# A minibinder against (5-formylfuran-3-yl)methyl phosphate synthase

The target was (5-formylfuran-3-yl)methyl phosphate synthase from Planctomycetia, possibly a single domain of it, and the binder was a 78-residue miniprotein. None of these binders was made or assayed; all structures and outcomes were computed.

Target sequence: MTGLLISVRSRQEAETVITACPDLDILDIKEPNTGALGAASRQVWLDIAEIPLDNTALSVALGDLDDVHLNALADLPKNTQYAKVGLADQRGLNWIQAWRAIRVLVTDTTELVGVIYADYEAAAAPTPNEIVKSLLNEGCQTFLIDTYRKDGTNLFDHLSQEQFSLLKSLAPKATFVLAGSLTESSIHNAKQLNAEFVGVRGAVCEDSREGRVSAEKSRQMLKLVKAS

Starting design: SQEKMRRKIKALMEIVKDNEDLSRFIIGAGFDVDTATADELQDFIDGLKDFTKEKGIKSIAVLALLPVLEDLVADLRQ

The predicted pose of the binder on its target:
């Protein structure tokens, strides 16, 4: 059934989430203050990697392509299963060679995720179709659909069911993660689309996506996502 | 390990060769990562830096390649 990704910004948040949700599917490390794919510091990566994650895959946001700190990739934890780089400002540019270079630099066991901004015009990013077609040709198996702007809209303000169905038809064997300011009310829509995962942060925070992660909200979100 | 570094260098060099000018530079240098000495690797590094500066080439693949080459040189000189 649909799995859950929760994004955290610190070891304390990671411990809160893993304690409340020992069967969480994906724990994602990102810094919400620096953008939708904001990279946390190397020290935050290392601190979180010390937490035993028996049932949970580790995901790390690396920022957008122009912002990636290439020298920090050597410190990517060895148990990182997914790494993510956004393609903001890459429309009309030759971004695939840079994407491939980053994939070489991540660890052998880390998969580089194809990131799609549903509001691609606001991000000046390549279109969803271009990203899926180009990265399938590179052997990419996992795609994240997220929103670039955090402006009170959510994923479904920018991505229709028909548009998502088209992307799935282009990549029928790929894994899709749906994110983008999803809440308890919008999770219903994401589950009906049969995406393999849904990703949240703000919905499990006390106030906003920049607030503290709540153990109780995380527990409730996992129950909601896993319910039939 | 030196084997892992050489494998990354080869993969990055193939990506770098998508640029026509860089492809000609690499071929002309006659570089072989499997047999090159530390001094030959350093000469290649210096030449690559000078060439990209001269041509005004901005490439994330070159920026990714250079530190791995520098790590291999450092390891060989131990």
């Amino acid at each position: 059934m649909t799995g859950l990704l929760i994004s955290v910004r610190s070891r304390q948040e990671a411990e809160t989430v893993i304690t409340a949700c020992p069967d969480l599917d994906i724990l994602d490390i990102k810094e919400p203050n620096t953008g939708a794919l904001g990279a946390a510091s190397r020290q935050v990566w290392l601190d979180i990697a010390e937490i035993p994650l028996d049932n949970t895959a580790l995901s790390v946001a690396l920022g957008d392509l122009d912002d990636v700190h290439l020298n920090a990739l050597a410190d990517l934890p060895k148990n990182t299963q997914y790494a993510k780089v956004g393609l903001a400002d890459q429309r009309g540019l030759n971004w695939i060679q840079a994407w491939r270079a980053i994939r070489v630099l991540v660890t052998d066991t880390t998969e580089l995720v194809g990131v799609i901004y549903a509001d691609y015009e606001a991000a000046a990013a390549p279109t969803p179709n271009e990203i899926v077609k180009s990265l399938l040709n590179e052997g990419c198996q996992t795609f994240l659909i997220d929103t670039y702007r955090k402006d009170g809209t959510n994923l479904f303000d920018h991505l229709s069911q028909e548009q998502f169905s088209l992307l799935k038809s282009l990549a029928p064997k790929a894994t899709f993660v749906l994110a983008g300011s999803l809440t308890e009310s919008s999770i219903h829509n994401a589950k009906q689309l049969n995406a393999e995962f849904v990703g949240v942060r703000g919905a499990v925070c006390e106030d906003s996506r920049e607030g503290r992660v709540s153990a109780e909200k995380s527990r409730q979100m996992l129950k909601l996502v896993k319910a039939s | 390990s030196q084997e892992k570094m050489r494998r990354k260098i080869k993969a990055l060099m193939e990506i770098v060769k998508d640029n026509e000018d860089l492809s000609r530079f690499i071929i002309g240098a006659g570089f072989d990562v499997d047999t090159a000495t530390a001094d030959e690797l350093q000469d290649f590094i210096d030449g690559l830096k000078d060439f990209t500066k001269e041509k005004g080439i901005k490439s994330i693949a070159v920026l990714a390649l250079l530190p791995v080459l520098e790590d291999l040189v450092a390891d060989l000189r131990q």

The starting design set its first and fourth helices against a mostly helical patch of the target. On binder helix 1, K8, A11 and L12 gathered around target V104, with L12 also meeting target A101. Binder I15 lay against target Q97 and R100, and binder D18 formed a salt bridge with that arginine. On helix 4, binder I60 contacted target L70 and A98, while binder A64 rested on target L105.

Each design below was built on the running best and compared with it. All replacements were in the binder.

## Helix 1 and the edges of the site

The design carrying D18->E came out far ahead in the prediction and became the running best. Both acids formed a salt bridge with target R100, but glutamate's extra methylene may have allowed a more comfortable fit. Elsewhere, binder K8 gained a hydrogen bond to the backbone of target L105, and binder I60 lost contact with target L70.

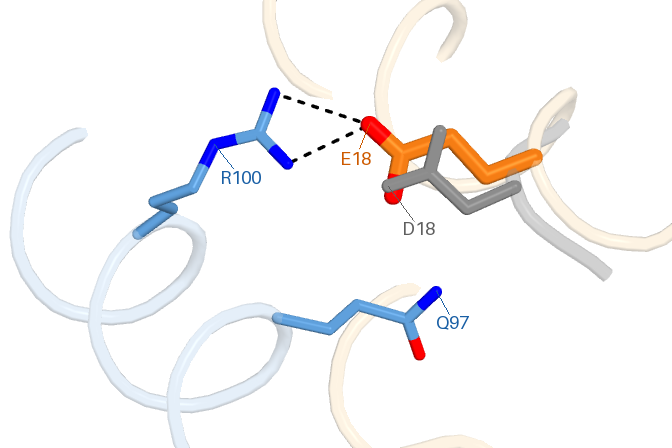
D18->E near target Q97 and R100, with the old side chain in gray, the new one in orange and target residues in blue. Throughout, dashed lines are the polar contacts of just the one model drawn; only those that persist from model to model count as bonds in the text.

K8->W with L12->Y was strongly disfavored by the calculation. The original residues had met target A101, V104 and the L105 backbone, whereas the variant could not be placed reliably on the target. Two large aromatics may have crowded this surface, though their effects could not be separated.

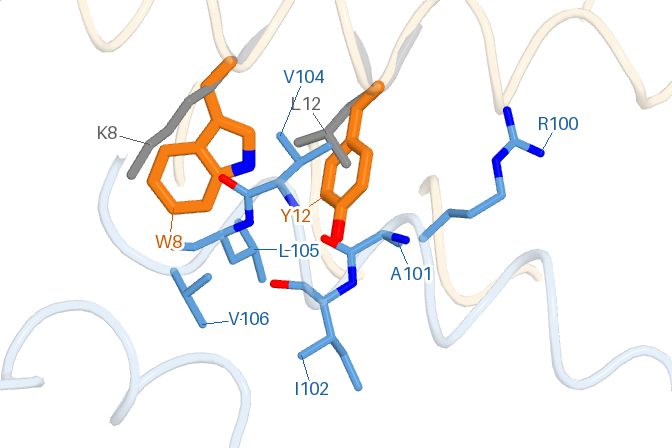
K8->W and L12->Y, laid onto the earlier design's pose, with target R100, A101, I102, V104, L105 and V106.

A design combining K4->E and L63->D outperformed the running best in silico, and both replacements were carried forward. The contacts did not explain why. Binder K4 had only grazed target D108, and E4 put a like charge near it. On helix 4, binder residue 63 remained in marginal contact with target L70.

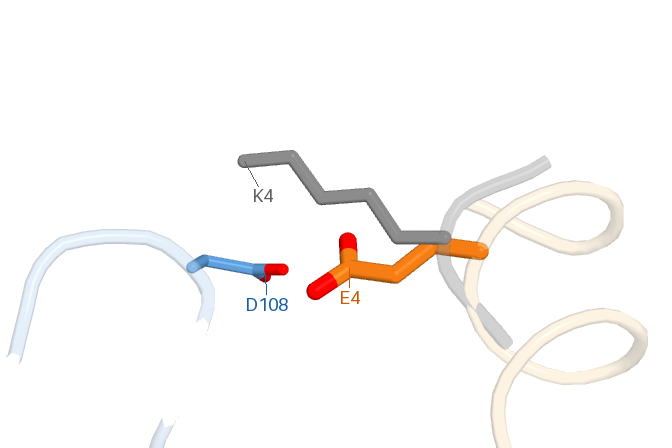
K4->E beside target D108.

K8->N was expected to hurt badly. Asparagine still lay against target V104 but lost the hydrogen bond to the backbone of target L105. Its short side chain probably could not cover the distance that lysine spanned.

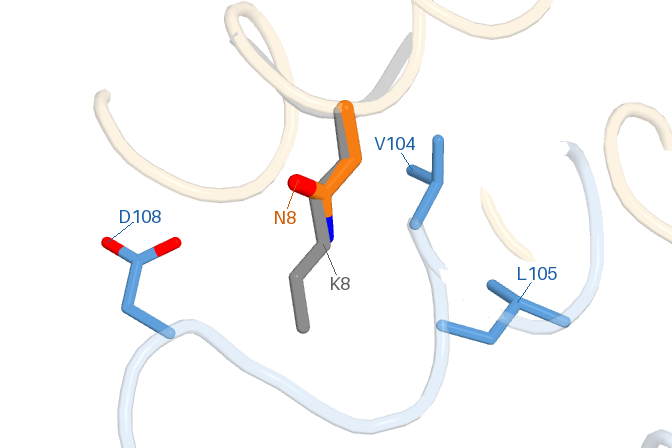
K8->N with target V104, L105 and D108.

## The hydrophobic surface around target A101 and L105

With A64->M, the design fell far behind in the prediction. Alanine had contacted only target L105, while methionine also reached target L70, A101 and I102. Although these were chemically suitable partners, the longer side chain may have held helix 4 away from its preferred seat.

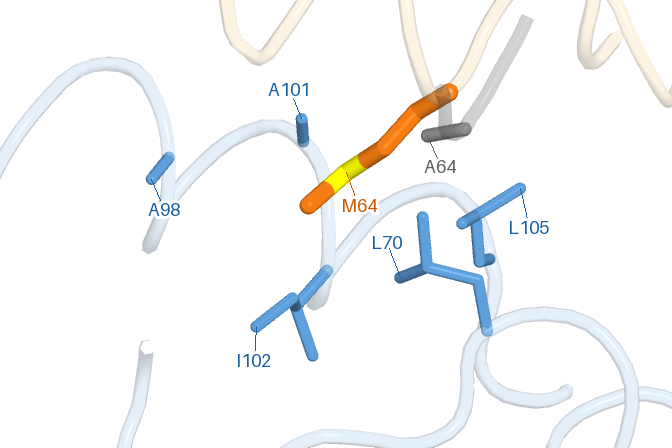
A64->M among target L70, A98, A101, I102 and L105.

Together, I60->F and V68->W underperformed in silico. Binder F60 kept isoleucine's contact with target A98 and added target L65, L70, A101 and I102. Binder W68 leaned on target L105, which valine had scarcely reached. Binder K8 also gained a hydrogen bond to the backbone of target V106, and binder A64 met target L70. The added bulk may have fitted poorly, but neither replacement could be blamed individually.

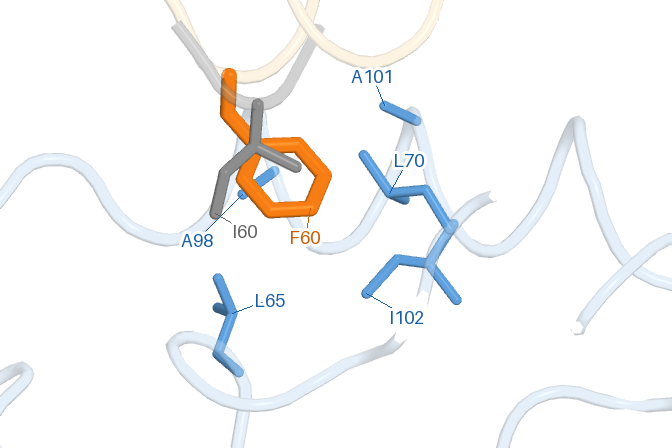
I60->F with target L65, L70, A98, A101 and I102.

The calculation heavily disfavored A64->Y. Tyrosine spread beyond target L105 to L70, A98, A101 and I102. Binder K8 now also rested against target L105, and binder E4 no longer sat close to target D108. As with methionine, the result suggested that position 64 had little room to spare.

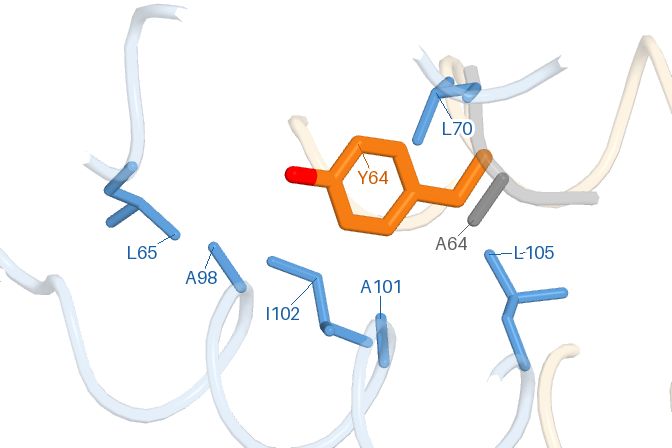
A64->Y with target L65, L70, A98, A101, I102 and L105.

E4->Q paired with V68->A came out behind in the prediction. Glutamine removed the like charge near target D108, alanine gave up a faint contact with target L105, and neither engaged the target consistently. Any relief of repulsion was apparently outweighed, but the source of the cost was unclear.

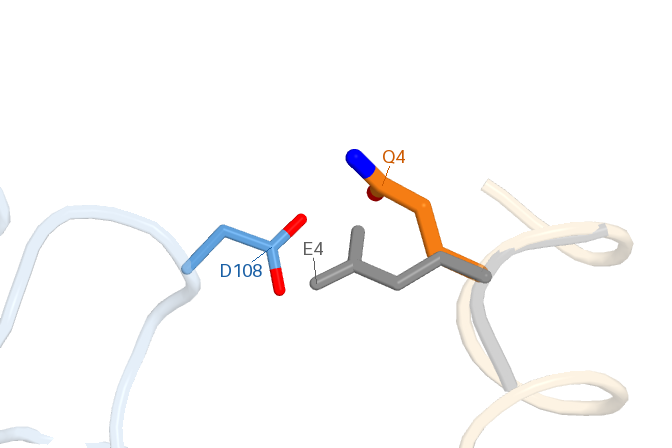
E4->Q near target D108.

L12->G underperformed severely in silico. Leucine had covered target A101 and V104, and with glycine the model found no dependable binding arrangement. Glycine removes the hydrophobic side chain and tends to destabilize helices, and either effect could have contributed.

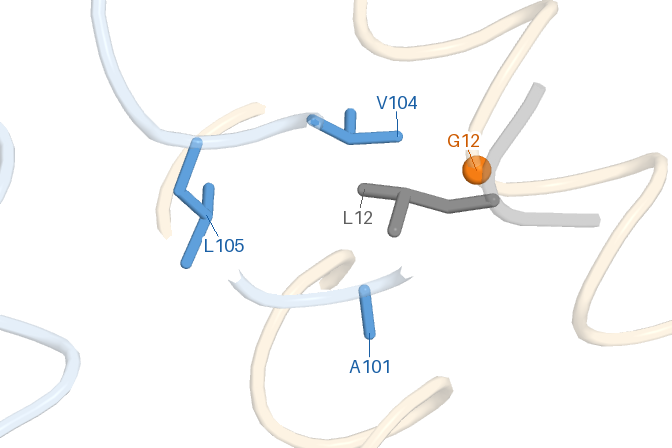
L12->G opposite target A101, V104 and L105.

## The flanks of the hydrophobic surface

P67->V was strongly favored by the calculation and joined the running best. Proline had just brushed target N71, whereas valine settled against it. Replacing proline also restores a backbone amide hydrogen, so a more regular helix 4 may have mattered alongside the closer contact.

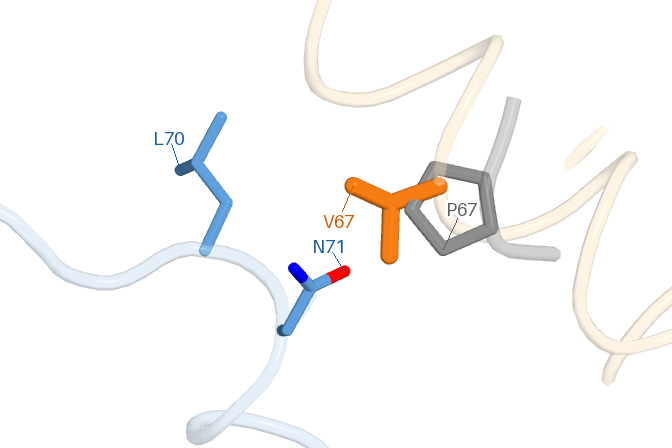
P67->V beside target L70 and N71.

The replacement A61->R was expected to hurt. Both side chains contacted target Q97, but with arginine, binder I15 lost a backbone hydrogen bond to that glutamine and binder E18 came to lie against it. The long side chain may have disturbed a spot where both binder helices met the target.

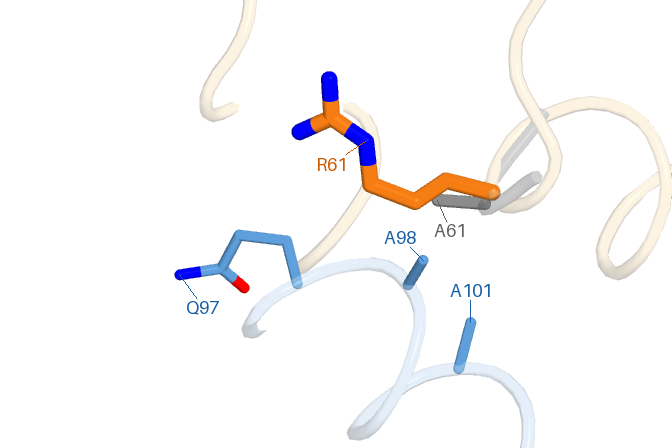
A61->R with target Q97, A98 and A101.

K8->Y trailed the running best in the prediction. Like asparagine, tyrosine preserved contact with target V104 and lost the hydrogen bond to the backbone of target L105. Lysine seemed suited to doing both jobs, with a flexible hydrocarbon stem and a donor at its tip.

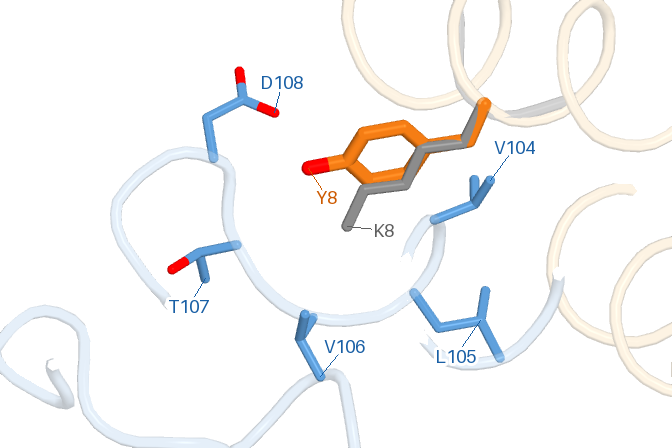
K8->Y alongside target V104, L105, V106, T107 and D108.

The design with I60->W and V67->T underperformed by a wide margin in silico. Binder I60 by then contacted target L65 and A98, and tryptophan added target V68, L70 and I102. Threonine only skimmed target L70 and N71, loosening the contact valine had made with N71. Crowding at position 60, a more polar residue at 67, or both could have been responsible.

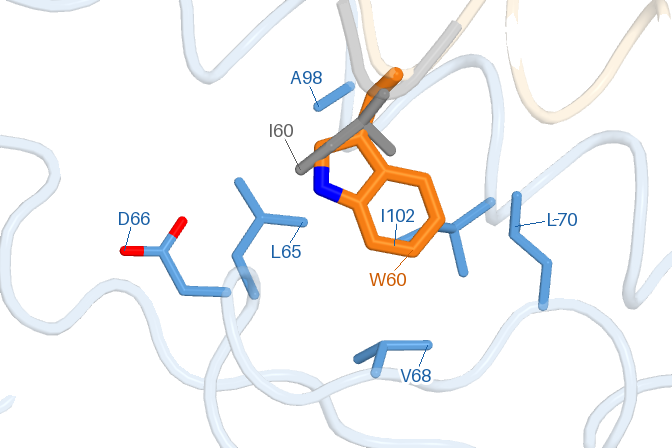
I60->W with target L65, D66, V68, L70, A98 and I102.

## The binder's loop and outlying helix positions

F31->L with E70->R left the prediction essentially unchanged. Binder position 31 lay in a loop and position 70 in helix 4, and neither had a lasting contact with the target before or after. The pair was not kept.

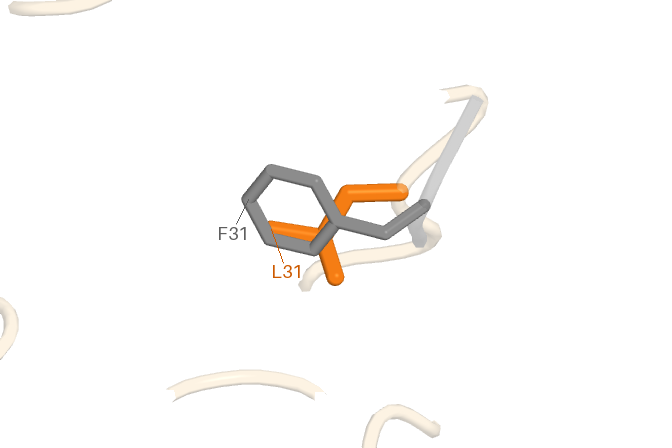
F31->L, with no target residue near enough to be drawn.

K49->E and T52->V together performed about level with the running best in silico and were not carried forward. Old and new residues alike, all on binder helix 3, lacked persistent target contacts, which probably explained why even a charge reversal mattered so little.

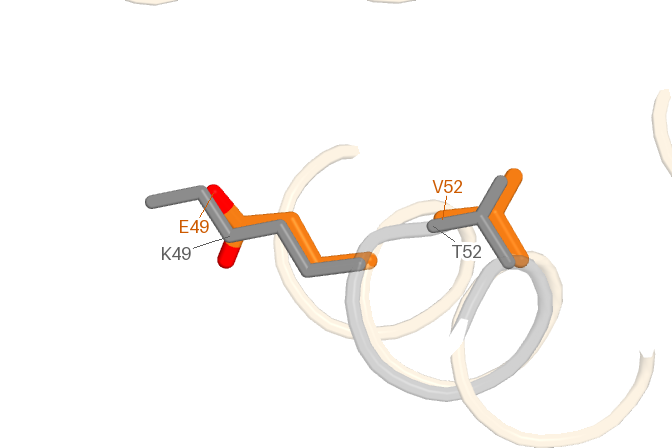
K49->E and T52->V, with no target residue within drawing range.

## Helix 4 opposite target L70

Combining D63->Y with A64->F was expected to hurt greatly. Binder Y63 lay more fully against target L70 than aspartate had, and binder F64 extended from target L105 to L70, A101 and I102. Binder K8 gained packing against target L105, while binder I60 lost target L65. The result resembled those of the other large residues at 64, although Y63 may also have contributed.

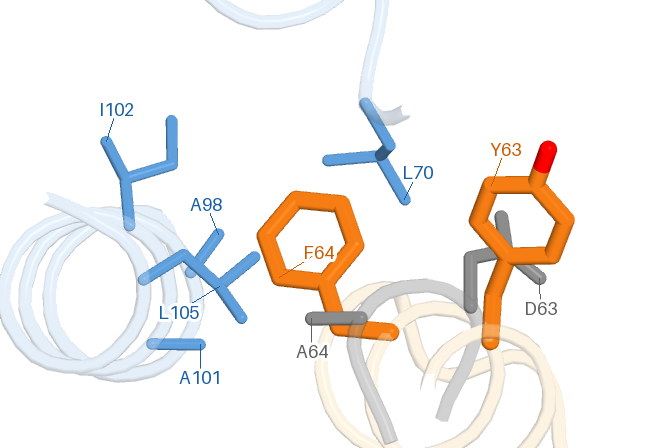
A64->F and D63->Y with target L70, A98, A101, I102 and L105.

D63->N was neither favored nor disfavored by the calculation, so aspartate stayed. Both residues made only glancing contact with target L70, and the tie suggested that a negative charge was not needed here.

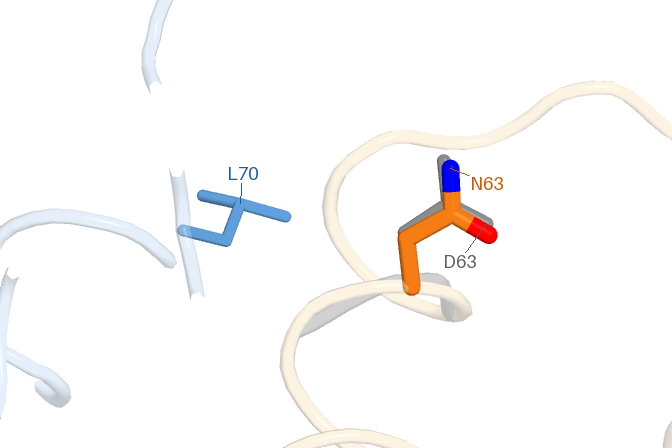
D63->N next to target L70.

## The whole interface

The best design overall carried K4->E, D18->E, L63->D and P67->V. It came out far ahead of the start in the prediction, and its interface was modelled with confidence.

Final design: SQEEMRRKIKALMEIVKENEDLSRFIIGAGFDVDTATADELQDFIDGLKDFTKEKGIKSIAVDALLVVLEDLVADLRQ

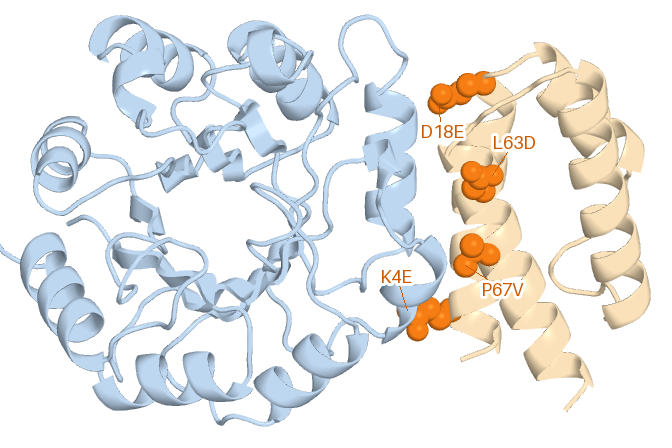
The final complex, with the target in pale blue, the binder in pale orange and side chains that differ from the start as orange spheres.

On binder helix 1, the predictions favored a compact nonpolar face: A11 and L12 over target V104, L12 also on target A101, and I15 along target Q97 and R100. Long polar side chains bordered it. Binder K8 reached the backbone of target L105, binder E18 formed a salt bridge with target R100 and a hydrogen bond with Q97, and binder R7 paired with target D108. Binder R7, A11 and I15 were never varied, so their roles rested on the modelled contacts alone.

On helix 4, the predictions favored small to medium hydrophobic residues: isoleucine at 60 against target L65 and A98, alanine at 61 against target Q97, alanine at 64 against target L105, and valine rather than proline at 67 against target N71. Binder position 63 accepted aspartate or asparagine, and the replacements tried away from the interface made little difference.

The calculations argued against giving up binder K8, stripping the side chain from L12, or enlarging A61 and especially A64. Aromatics at binder positions 12 and 60 were also disfavored, though they were tried only alongside other replacements. On this target, the predictions preferred a close fit of modest side chains to bulky ones that touched more residues.